# Nanobody Substitutions at an Adhesin Domain Surface

The target is the adhesin domain-containing protein from Calidithermus, of which the sequence below may be a single domain.

Target sequence: MSDRNLEVRLDPNLREPSLVGEAELRAKGTDYYLEARYKGPKGWRGGEWHLHERPVIVTLPGGMGLQVELTAGTLVASDLPYLRAEVKAGNLLAHNLGGIDAEVKAGNLEAELRLTGGQHRVQVKAGNATLRLLPGSDYEITGDVVMGHLESSGKHRMDKTRGMPGKRESFHLLEGQGKAKLELQVKMGSLNLLT

Starting nanobody, with both chains numbered sequentially from 1: QVQLVESGGGLVQAGGSLRLSCAASGRTLDRYIMGWFRQAPGKEREFVAAIRWDSGSTYYADSVKGRFTISRDNAKNTVYLQMNSLKPEDTAVYYCAARIGFMPSDNESLYIYWGQGTQVTVSS

In silico complex, binder last:
């Protein structure tokens, strides 16, 4: 129902966050927390449903993490060192992230990651995930597709359980020394890895 | 801050051709997939075509394959939809849309920037 699209990006020349649109941004420690709120009449906007309006845009100074909870809509996040996010109904689109801890409950995730260390997690409960691991990444991925299909391209080997109805496909992938650890799951849907 | 402005719509007889343009401004498009969607009165908005800016790779809805061509002009930051062999069923408002990403998709929810649309009417 509520179509709230968010775009988050980094500008290392900023000294303070910049916000365009109707949302609240709160600092806590070294992280920011974003809440986007609808400010119109409850459940009604001029007698008609409107197509997607302009996204709420948040631009962060460098060195800061972000935590986002989005009930519905699409989150776009670019050039962040780290993102923690939950999208309940909708999509997460990520470009050039250094790290991620994200869940999409119903919808799709597309993430471009440069992983060089640390712990990371991606989960999609109902929908599809596509991950692209950027050159220069050094990682170990452990994951599974509980009900659905796993595809991959590039230079990895996959240990898969044979695809029977209701059976999951599991995999393990190592690049370099495995400095970053990524846990990756799609419960119902498809997973596509691009390396 | 990607701004999209469509042009080139109008009235055309069945079998004719139109070329739609979508001028983009605000950011370089090298990370973007640009798309066209359309919505006929009383119907759901549907995917028409998409082009990945960096590679030029294209993706089309089955209903327009062979008749429509999406292209882009890097110097003008402009996406085009060449529509040939138009049919009355192609009558719709056509929207240009943009998303950051690397996988072609017909899922409109992935596109977060939209133009205001341009009307195409195909008469019998």
């Amino acid at each position: 129902m509520s179509d709230r699209n968010l775009e988050v990006r980094l500008d290392p020349n900023l000294r303070e966050p910049s916000l365009v649109g109707e949302a609240e941004l709160r600092a806590k420690g070294t992280d920011y927390y974003l809440e986007a709120r609808y400010k119109g009449p409850k459940g009604w906007r001029g007698g008609e449903w409107h197509l997607h309006e302009r996204p709420v845009i948040v631009t962060l100074p460098g060195g800061m993490g972000l935590q986002v909870e989005l009930t519905a809509g699409t989150l776009v996040a670019s050039d962040l060192p780290y993102l923690r996010a939950e999208v309940k109904a909708g999509n997460l689109l990520a470009h050039n992230l250094g790290g991620i801890d994200a869940e999409v409950k119903a919808g799709n995730l597309e993430a471009e990651l440069r992983l060089t260390g640390g712990q990371h997690r991606v989960q999609v409960k109902a929908g599809n995930a596509t991950l692209r691991l950027l050159p220069g990444s050094d990682y170990e991925i452990t994951g599974d597709v509980v009900m659905g299909h796993l595809e991959s391209s590039g230079k990895h080997r996959m240990d898969k359980t044979r695809g029977m109805p209701g059976k999951r496909e599991s995999f393990h992938l190592l690049e370099g020394q495995g400095k970053a650890k990524l846990e990756l799951q799609v419960k119902m849907g498809s997973l596509n890895l691009l390396t | 801050q990607v701004q999209l402005v469509e042009s080139g719509g109008g009235l055309v007889q069945a079998g004719g051709s139109l070329r739609l343009s979508c001028a983009a401004s605000g950011r370089t498009l090298d990370r973007y997939i640009m798309g066209w969607f359309r919505q006929a009165p009383g119907k759901e908005r549907e995917f028409v075509a998409a082009i990945r800016w960096d590679s030029g790779s294209t993706y089309y809805a089955d209903s327009v394959k062979g008749r429509f061509t999406i292209s882009r002009d890097n110097a003008k930051n402009t996406v085009y939809l060449q529509m040939n062999s138009l049919k009355p069923e192609d009558t719709a408002v056509y929207y240009c849309a943009a998303r950051i990403g690397f996988m072609p998709s017909d899922n409109e929810s992935l596109y977060i920037y939209w133009g205001q649309g341009t009307q195409v009417t195909v008469s019998s």

All structures described here are predicted, and the effect of each sequence change was read from how a structure prediction model rated the resulting interface, so nothing below was measured in a laboratory.

## 1. I100L/M103R/I112V

The first design combined three CDR3 substitutions, I100L, M103R and I112V, in the starting nanobody. The modelled interface deteriorated, and the starting design remained the best design so far. Before the change, Ile100 lay against the target's Val76 and His95, Met103 against Glu110 and Thr130, and Ile112 against Asn5, Pro55, Thr74 and Val76. The variant could not be placed reliably, so its new contacts are unknown. Two substitutions exchanged one hydrophobic side chain for another, while M103R introduced a positive charge; the result does not show which of them mattered.

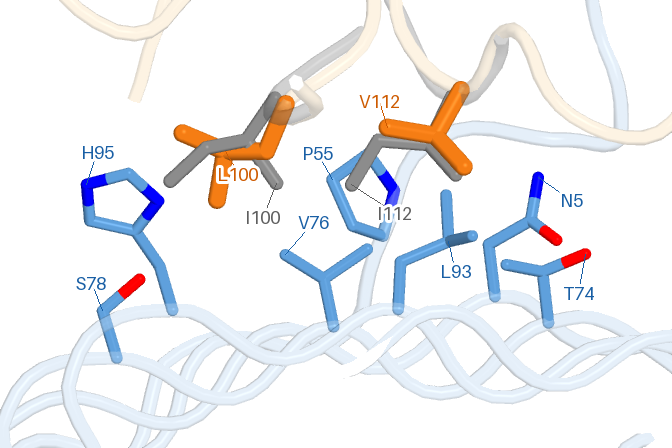
I112V and I100L near the target's Asn5, Pro55, Val76 and His95, with the old side chains gray, the new ones orange and the target's residues blue. These views use one predicted model apiece and draw its polar contacts as dashes; only those that persist from model to model count as bonds in the text.

## 2. F102Q/I112Y/Y113F

Three other CDR3 substitutions, F102Q, I112Y and Y113F, were made in the starting design. Together they were predicted to weaken binding, and none was kept. Phe102 had covered a broad patch of the target, touching Glu110, Ala111, Glu112, Thr130, Arg132 and Leu194, while its backbone hydrogen-bonded to Glu110. Ile112 had filled the area around Pro55 and Val76, and Tyr113 had hydrogen-bonded to the target's Glu7. No dependable pose emerged for the variant. A likely factor is lost chemistry: glutamine has no aromatic ring, and phenylalanine lacks tyrosine's hydroxyl.

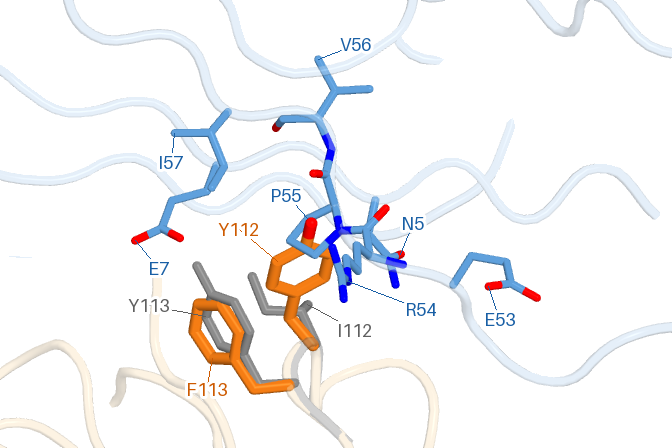
I112Y and Y113F laid onto the earlier design's pose, near the target's Asn5, Glu7, Pro55 and Ile57.

## 3. D30G/F102I/M103F

This design joined D30G in CDR1 to F102I and M103F in CDR3. Computed binding went down, leaving the starting design in place. Asp30 had made no lasting contact with the target, whereas Phe102 and Met103 both lay against Glu110 and Thr130. The model did not settle on a trustworthy arrangement for the new side chains. Isoleucine is hydrophobic but smaller than phenylalanine and not aromatic, so poorer coverage of the target by residue 102 may have contributed. The bulkier ring at position 103 cannot be judged separately.

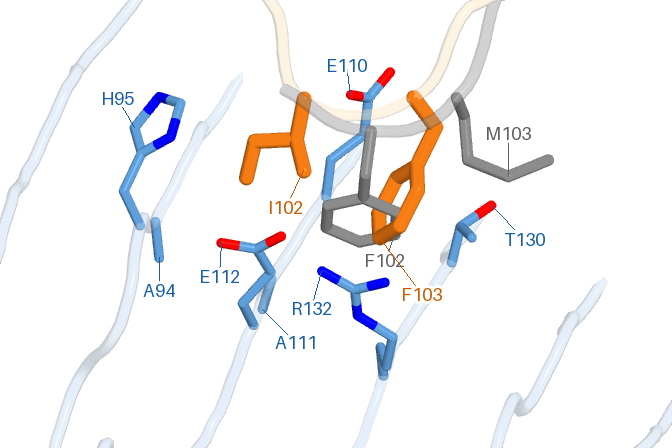
F102I and M103F near the target's Glu110, Ala111, Glu112, Thr130 and Arg132.

## 4. R99K/I100L

Two neighbouring CDR3 residues were changed, by R99K and I100L. The pair was predicted to bind more tightly and became the best design so far, so Lys99 and Leu100 were carried forward. Arg99 had formed a salt bridge with the target's Glu110; Lys99 kept it and also lay against Leu93. Leu100 retained the contacts of Ile100 with Val76 and His95, and the backbone of Met103 gained a hydrogen bond to Glu110. Lysine plausibly suited this spot because it combines a positive charge with a flexible, largely hydrophobic chain, although the separate contribution of I100L is unknown.

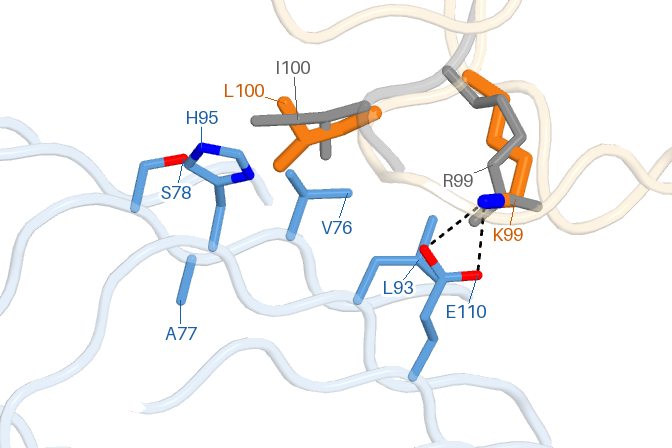
I100L and R99K near the target's Val76, Leu93, His95 and Glu110.

## 5. R31T/M34I/L100I

Here R31T and M34I in CDR1 were combined with L100I in CDR3. The substitutions were expected to hurt binding, and the previous best was retained. Arg31 had paired its positive charge with the target's Asp79 while resting on His95. Thr31 still touched His95 but lost the salt bridge, the probable main cost, since threonine is uncharged. Residue 34 had no lasting target contact before or after. Ile100 kept Val76 and His95 and even reached Leu93, so its contacts alone do not account for the decline.

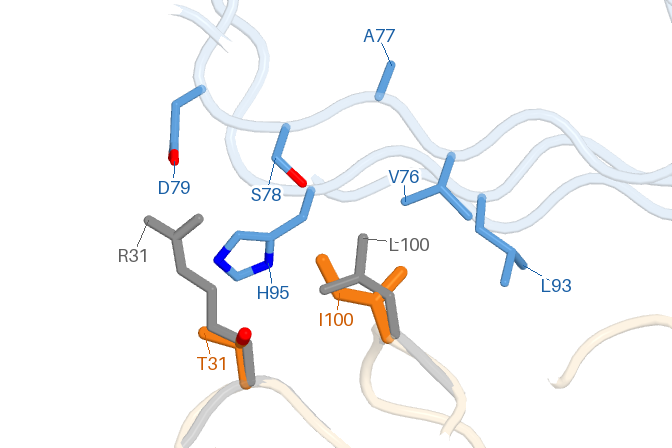
L100I and R31T near the target's Val76, Asp79, Leu93 and His95.

## 6. F102W/S109Y

Two larger aromatic residues entered CDR3 through F102W and S109Y. The modelled interface became worse, and both were dropped. Trp102 preserved the backbone hydrogen bond to the target's Glu110 and still touched Glu110, Arg132 and Leu194, but contacts with Ala111, Glu112 and Thr130 disappeared. Ser109 had hydrogen-bonded to Asn91, with a second bond from its backbone to Thr74; Tyr109 kept only the backbone bond. The added bulk probably fitted less well, though the two positions were not tested apart.

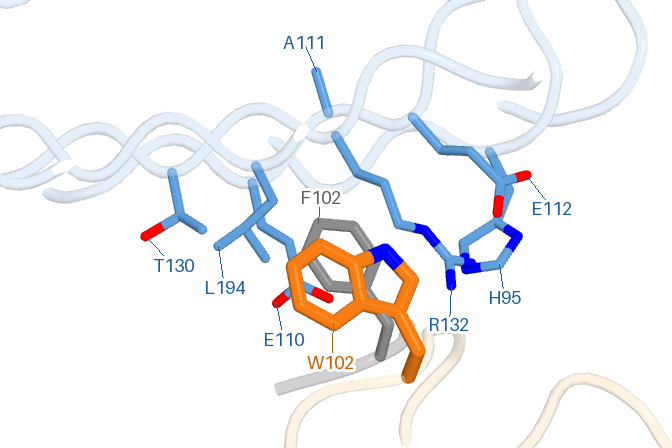
F102W near the target's Glu110, Ala111, Glu112, Thr130, Arg132 and Leu194.

## 7. N107F/I112T

This design carried N107F and I112T, both in CDR3. It was predicted to bind much more weakly, and the best design so far was unchanged. Asn107 had made only marginal contact with the target's Asn108. Ile112, by contrast, had a substantial role, lying against Asn5, Pro55, Thr74 and Val76. No reliable pose was available for the variant. Threonine is more polar than isoleucine, so weaker hydrophobic contact with Pro55 and Val76 is a reasonable partial explanation; the effect of the large ring at position 107 remains unresolved.

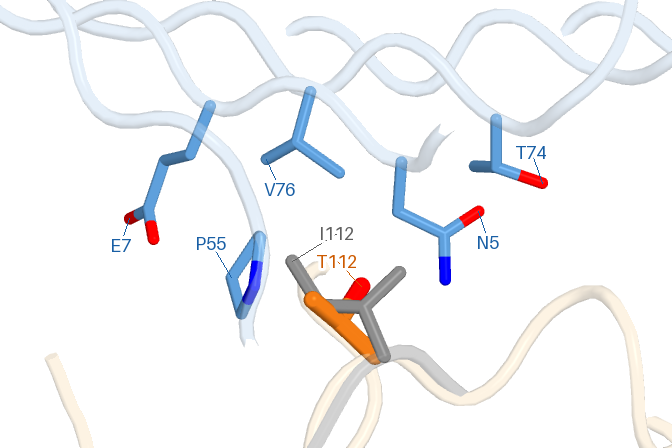
I112T laid onto the earlier design's pose, near the target's Asn5, Pro55, Thr74 and Val76.

## 8. R31D/K99R/F102L

R31D in CDR1 was joined by K99R and F102L in CDR3. Computed binding went down sharply, so none of the three was adopted. Arg31 had been paired with the target's Asp79, Lys99 with Glu110, and Phe102 had spread across the surface around Glu110 and Arg132. How the variant would sit was unclear. The most suspect change is R31D, which set a negative charge where the partner was also negative. K99R preserved charge, while F102L removed the ring, and their shares of the loss cannot be separated.

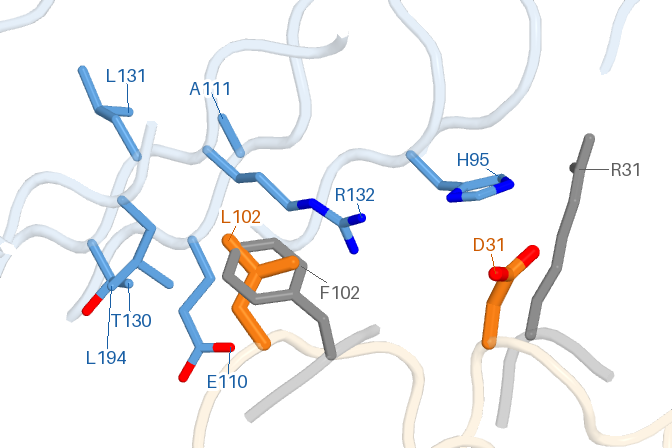
F102L and R31D near the target's His95, Glu110, Thr130, Arg132 and Leu194.

## 9. T28N/P104L/I112V

The next design contained T28N in CDR1 and P104L and I112V in CDR3. Its modelled interface improved, making it the best design so far, with all three substitutions carried forward. Residues 28 and 104 lacked steady target contacts both before and after. Val112 maintained every contact of Ile112, with Asn5, Pro55, Thr74 and Val76. Elsewhere, Leu100 gained Leu93 and Ala94, and Gln1 gained a hydrogen bond to Arg9, while Arg27 lost its salt bridge with Glu7 and Phe102 lost contact with Glu112. The wider hydrophobic contact of Leu100 may have outweighed those losses, but no single substitution can be credited.

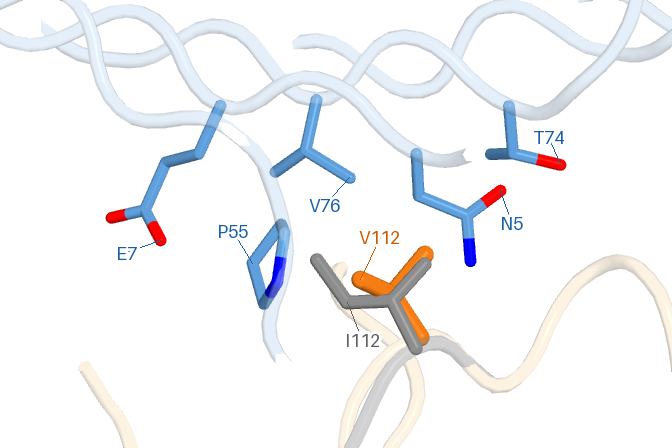
I112V near the target's Asn5, Glu7, Pro55, Thr74 and Val76.

## 10. L100K/F102L

Two central CDR3 residues were altered by L100K and F102L. This combination was predicted to weaken binding severely, and the previous best stood. Leu100 had been lying against the target's Val76, Leu93, Ala94 and His95, and Phe102 against Glu110, Ala111, Thr130, Arg132 and Leu194. The prediction offered no firm position for either replacement. A charged lysine was probably a poor substitute for leucine beside such a hydrophobic patch, with the lost ring at position 102 a possible second cost.

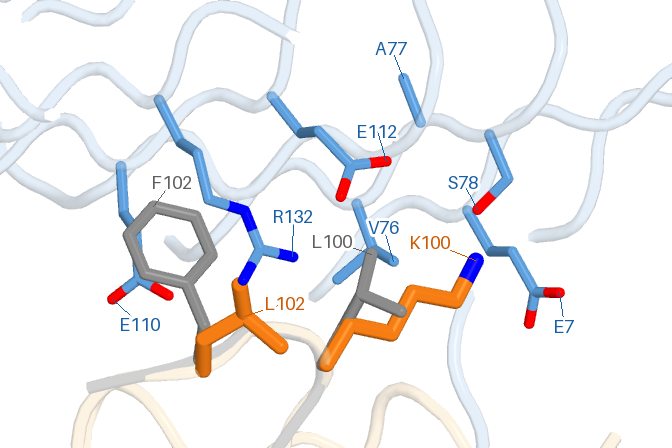
F102L and L100K laid onto the earlier design's pose, near the target's Val76, Glu110, Glu112 and Arg132.

## 11. M103R/E108R/S109T

Three CDR3 substitutions, M103R, E108R and S109T, were introduced together. The design was predicted to bind more tightly and became the new best, so all three were retained. Arg103 kept Met103's contacts with the target's Glu110 and Thr130, as well as the backbone bond to Glu110, and added a hydrogen bond to Thr130. Glu108 had lacked a steady contact, whereas Arg108 lay against Leu51. Thr109 reproduced serine's bonds to Thr74 and Asn91; Gln1 lost its bond to Arg9. Arginine's polar, positively charged group plausibly suited the surroundings of residue 103. M103R had also appeared in the unsuccessful first design, so its effect may depend on the accompanying sequence.

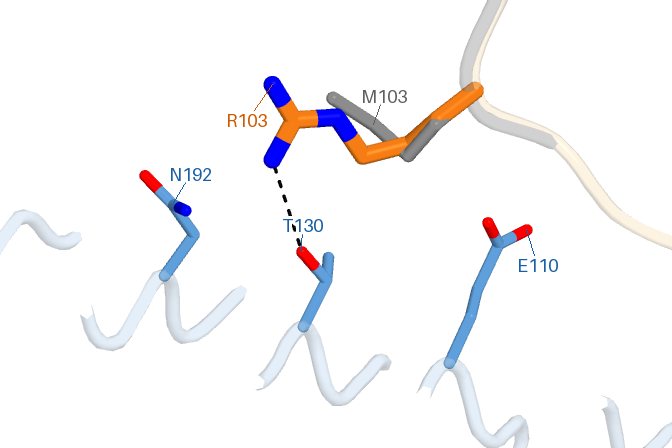
M103R near the target's Glu110, Thr130 and Asn192.

## 12. L100I/L110Y

L100I and L110Y, again in CDR3, formed the next design. Together they were expected to hurt binding, and neither was kept. Ile100 held on to the target's Val76, Leu93 and His95 but lost Ala94. Tyr110 kept Leu110's contacts with Asn91 and Leu93 and added both contact and a hydrogen bond with Asn108. Phe102 regained Glu112, while Arg31 lost its hydrogen bond to His95. With gains as well as losses, the contacts do not clearly explain the decline; an extra hydrogen bond was evidently not enough to prevent it.

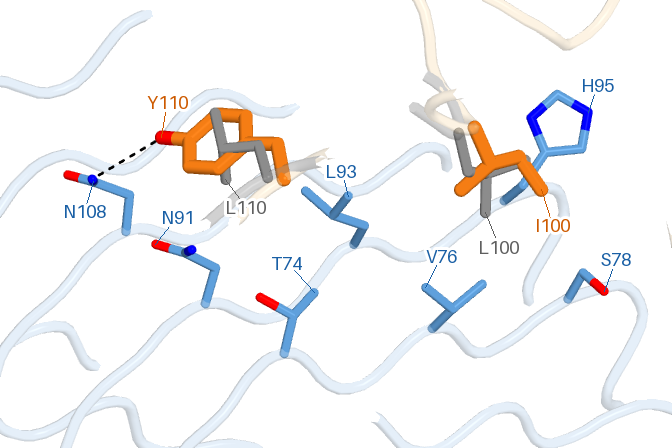
L100I and L110Y near the target's Val76, Asn91, Leu93, His95 and Asn108.

## 13. F102Y/R103V/T109F

This design brought F102Y, R103V and T109F into CDR3. The modelled interface deteriorated markedly, and the best design so far was left as it was. Phe102 and Arg103 had both engaged the target's Glu110 and Thr130, and Thr109 had bonded to Thr74 and Asn91. The variant's own contacts could not be established. Valine cannot supply arginine's charge or its side-chain hydrogen bond to Thr130, which may explain part of the loss. The hydroxyl added at position 102 and the bulk added at 109 are confounded with that change.

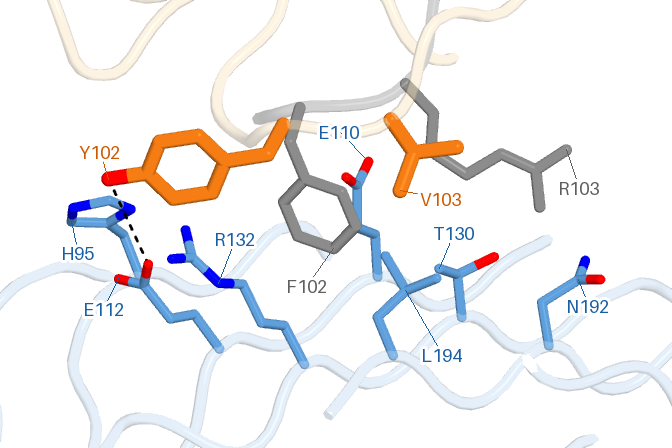
F102Y and R103V near the target's Glu110, Thr130, Arg132 and Leu194.

## 14. T109S/V112I

T109S and V112I restored the starting residues at two CDR3 positions. Binding was predicted to be weaker, and Thr109 and Val112 stayed in the best design. Both replacements reproduced the earlier contacts: Ser109 with the target's Thr74 and Asn91, and Ile112 with Asn5, Pro55, Thr74 and Val76. The one recorded loss was at Tyr113, which no longer lay against Glu7. The contact pattern therefore leaves most of the decline unexplained, and these small differences in side-chain size cannot be ranked individually.

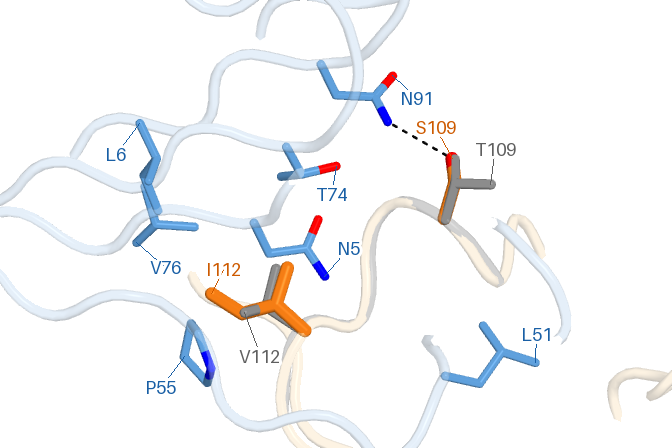
V112I and T109S near the target's Asn5, Pro55, Thr74, Val76 and Asn91.

## 15. K99E/G101A/F102L

Three consecutive CDR3 residues were replaced through K99E, G101A and F102L. Computed binding fell steeply, and the design was set aside. Lys99 had formed a salt bridge with the target's Glu110 and rested on Leu93; Gly101 had only grazed Glu110; Phe102 had covered Glu110, Thr130, Arg132 and Leu194. The new arrangement was too uncertain to interpret. Exchanging lysine for glutamate probably turned attraction to Glu110 into repulsion, although F102L and G101A could also have contributed.

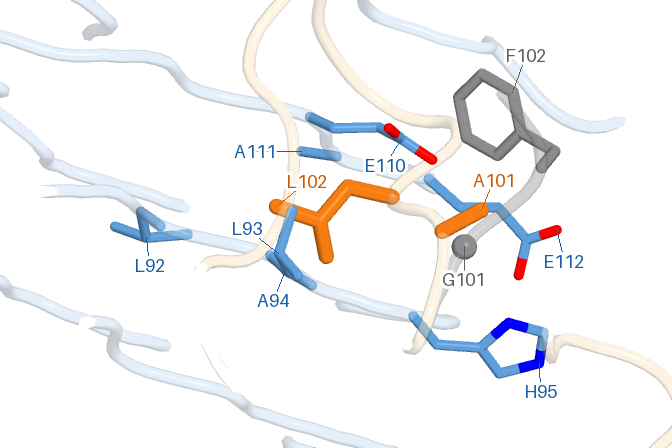
F102L and G101A laid onto the earlier design's pose, near the target's Leu93, His95, Glu110 and Ala111.

## 16. R31T/F102I/T109S

R31T in CDR1 was combined with F102I and T109S in CDR3. The design was predicted to bind far more weakly, so the best design so far did not change. Arg31 had formed a salt bridge with the target's Asp79 and a hydrogen bond to His95, and Phe102 had covered the Glu110, Thr130, Arg132 and Leu194 area. No confident contacts could be assigned to the replacements. Losing a positive charge and an aromatic ring together is a plausible cause, while T109S was chemically the mildest of the three.

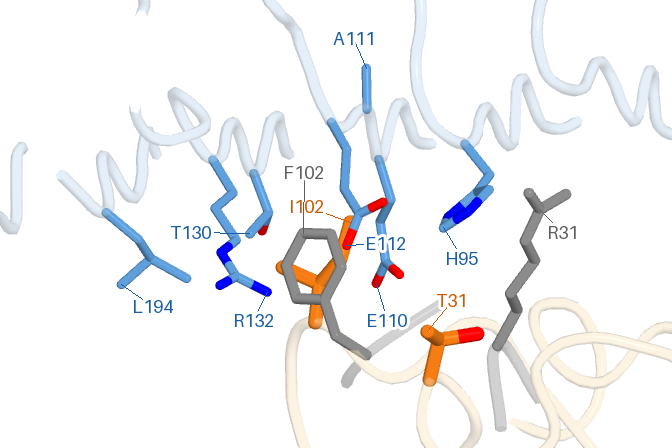
F102I and R31T near the target's His95, Glu110, Thr130, Arg132 and Leu194.

## 17. K99N/R103S

K99N and R103S replaced two positively charged CDR3 residues with smaller, neutral ones. The modelled interface worsened greatly, and both were rejected. Asn99 lost the salt bridge with the target's Glu110 and only brushed Leu93. Ser103 hydrogen-bonded to Glu110 through both backbone and side chain but gave up Thr130. Leu100 gained a backbone bond to His95 yet lost Leu93 and Ala94, and Arg45 picked up Leu51. The loss of two positive charges beside Glu110 probably outweighed the new contacts.

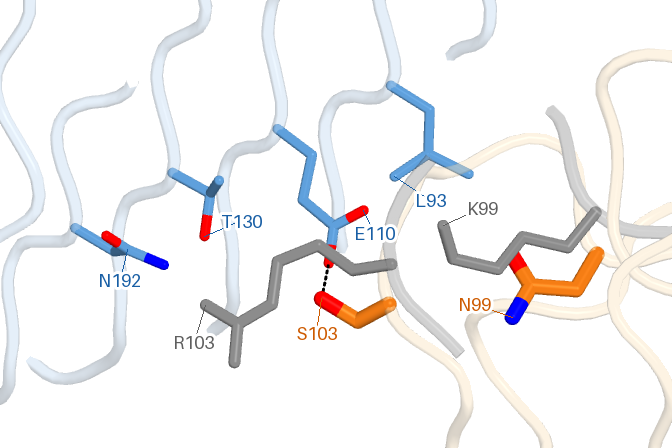
R103S and K99N near the target's Leu93, Glu110, Thr130 and Asn192.

## Overall best design

The design from section 11 remained the best. It combined T28N, R99K, I100L, M103R, P104L, E108R, S109T and I112V, and its interface was predicted to be far better than that of the starting design, with moderate confidence in the pose.

Final nanobody sequence: QVQLVESGGGLVQAGGSLRLSCAASGRNLDRYIMGWFRQAPGKEREFVAAIRWDSGSTYYADSVKGRFTISRDNAKNTVYLQMNSLKPEDTAVYYCAAKLGFRLSDNRTLYVYWGQGTQVTVSS

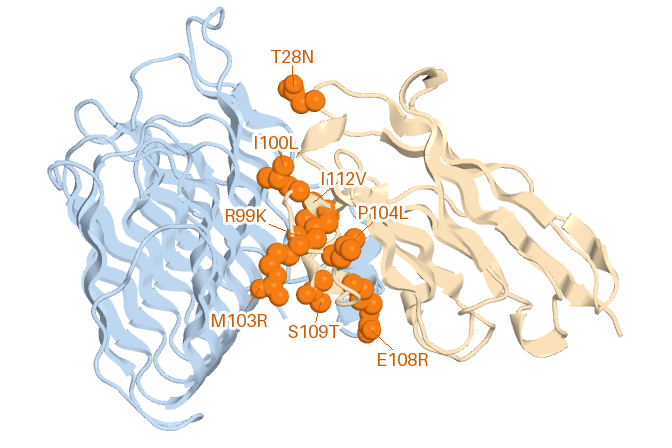
The whole final complex, with the target pale blue, the binder pale orange and the side chains that differ from the start shown as orange spheres.

## What this target wants from a binder

The predictions favored a CDR3-centred interface supported by CDR1. Positive charge appeared valuable at two places: Arg31, facing the target's Asp79 and His95, and Lys99, facing Glu110 and Leu93. Every replacement of Arg31 accompanied a decline, as did every replacement of Lys99, even by arginine, though always alongside other substitutions.

Between these charged contacts, position 100 favored a hydrophobic residue against Val76, Leu93, Ala94 and His95. Leucine was present in both improved designs that followed its introduction, but its advantage over isoleucine was never isolated. Phenylalanine at position 102 is best left alone: glutamine, isoleucine, leucine, tryptophan and tyrosine all appeared in designs that fared worse, always with companions.

Arginine at position 103 was favored in the final sequence context, where it met Glu110 and Thr130, yet it also appeared in a losing combination. Arg108 added contact with Leu51 without being tested alone. Position 109 favored a small hydroxyl-bearing residue near Thr74 and Asn91, and position 112 a compact hydrophobic one near Pro55 and Val76; threonine and valine were the final choices.

The predictions therefore advise against acidic residues opposite Asp79 or Glu110, a charge at position 100, large aromatics at position 109, and polar or bulky aromatic replacements at position 112. Because substitutions were always grouped, these are preferences to test one at a time, not settled rules.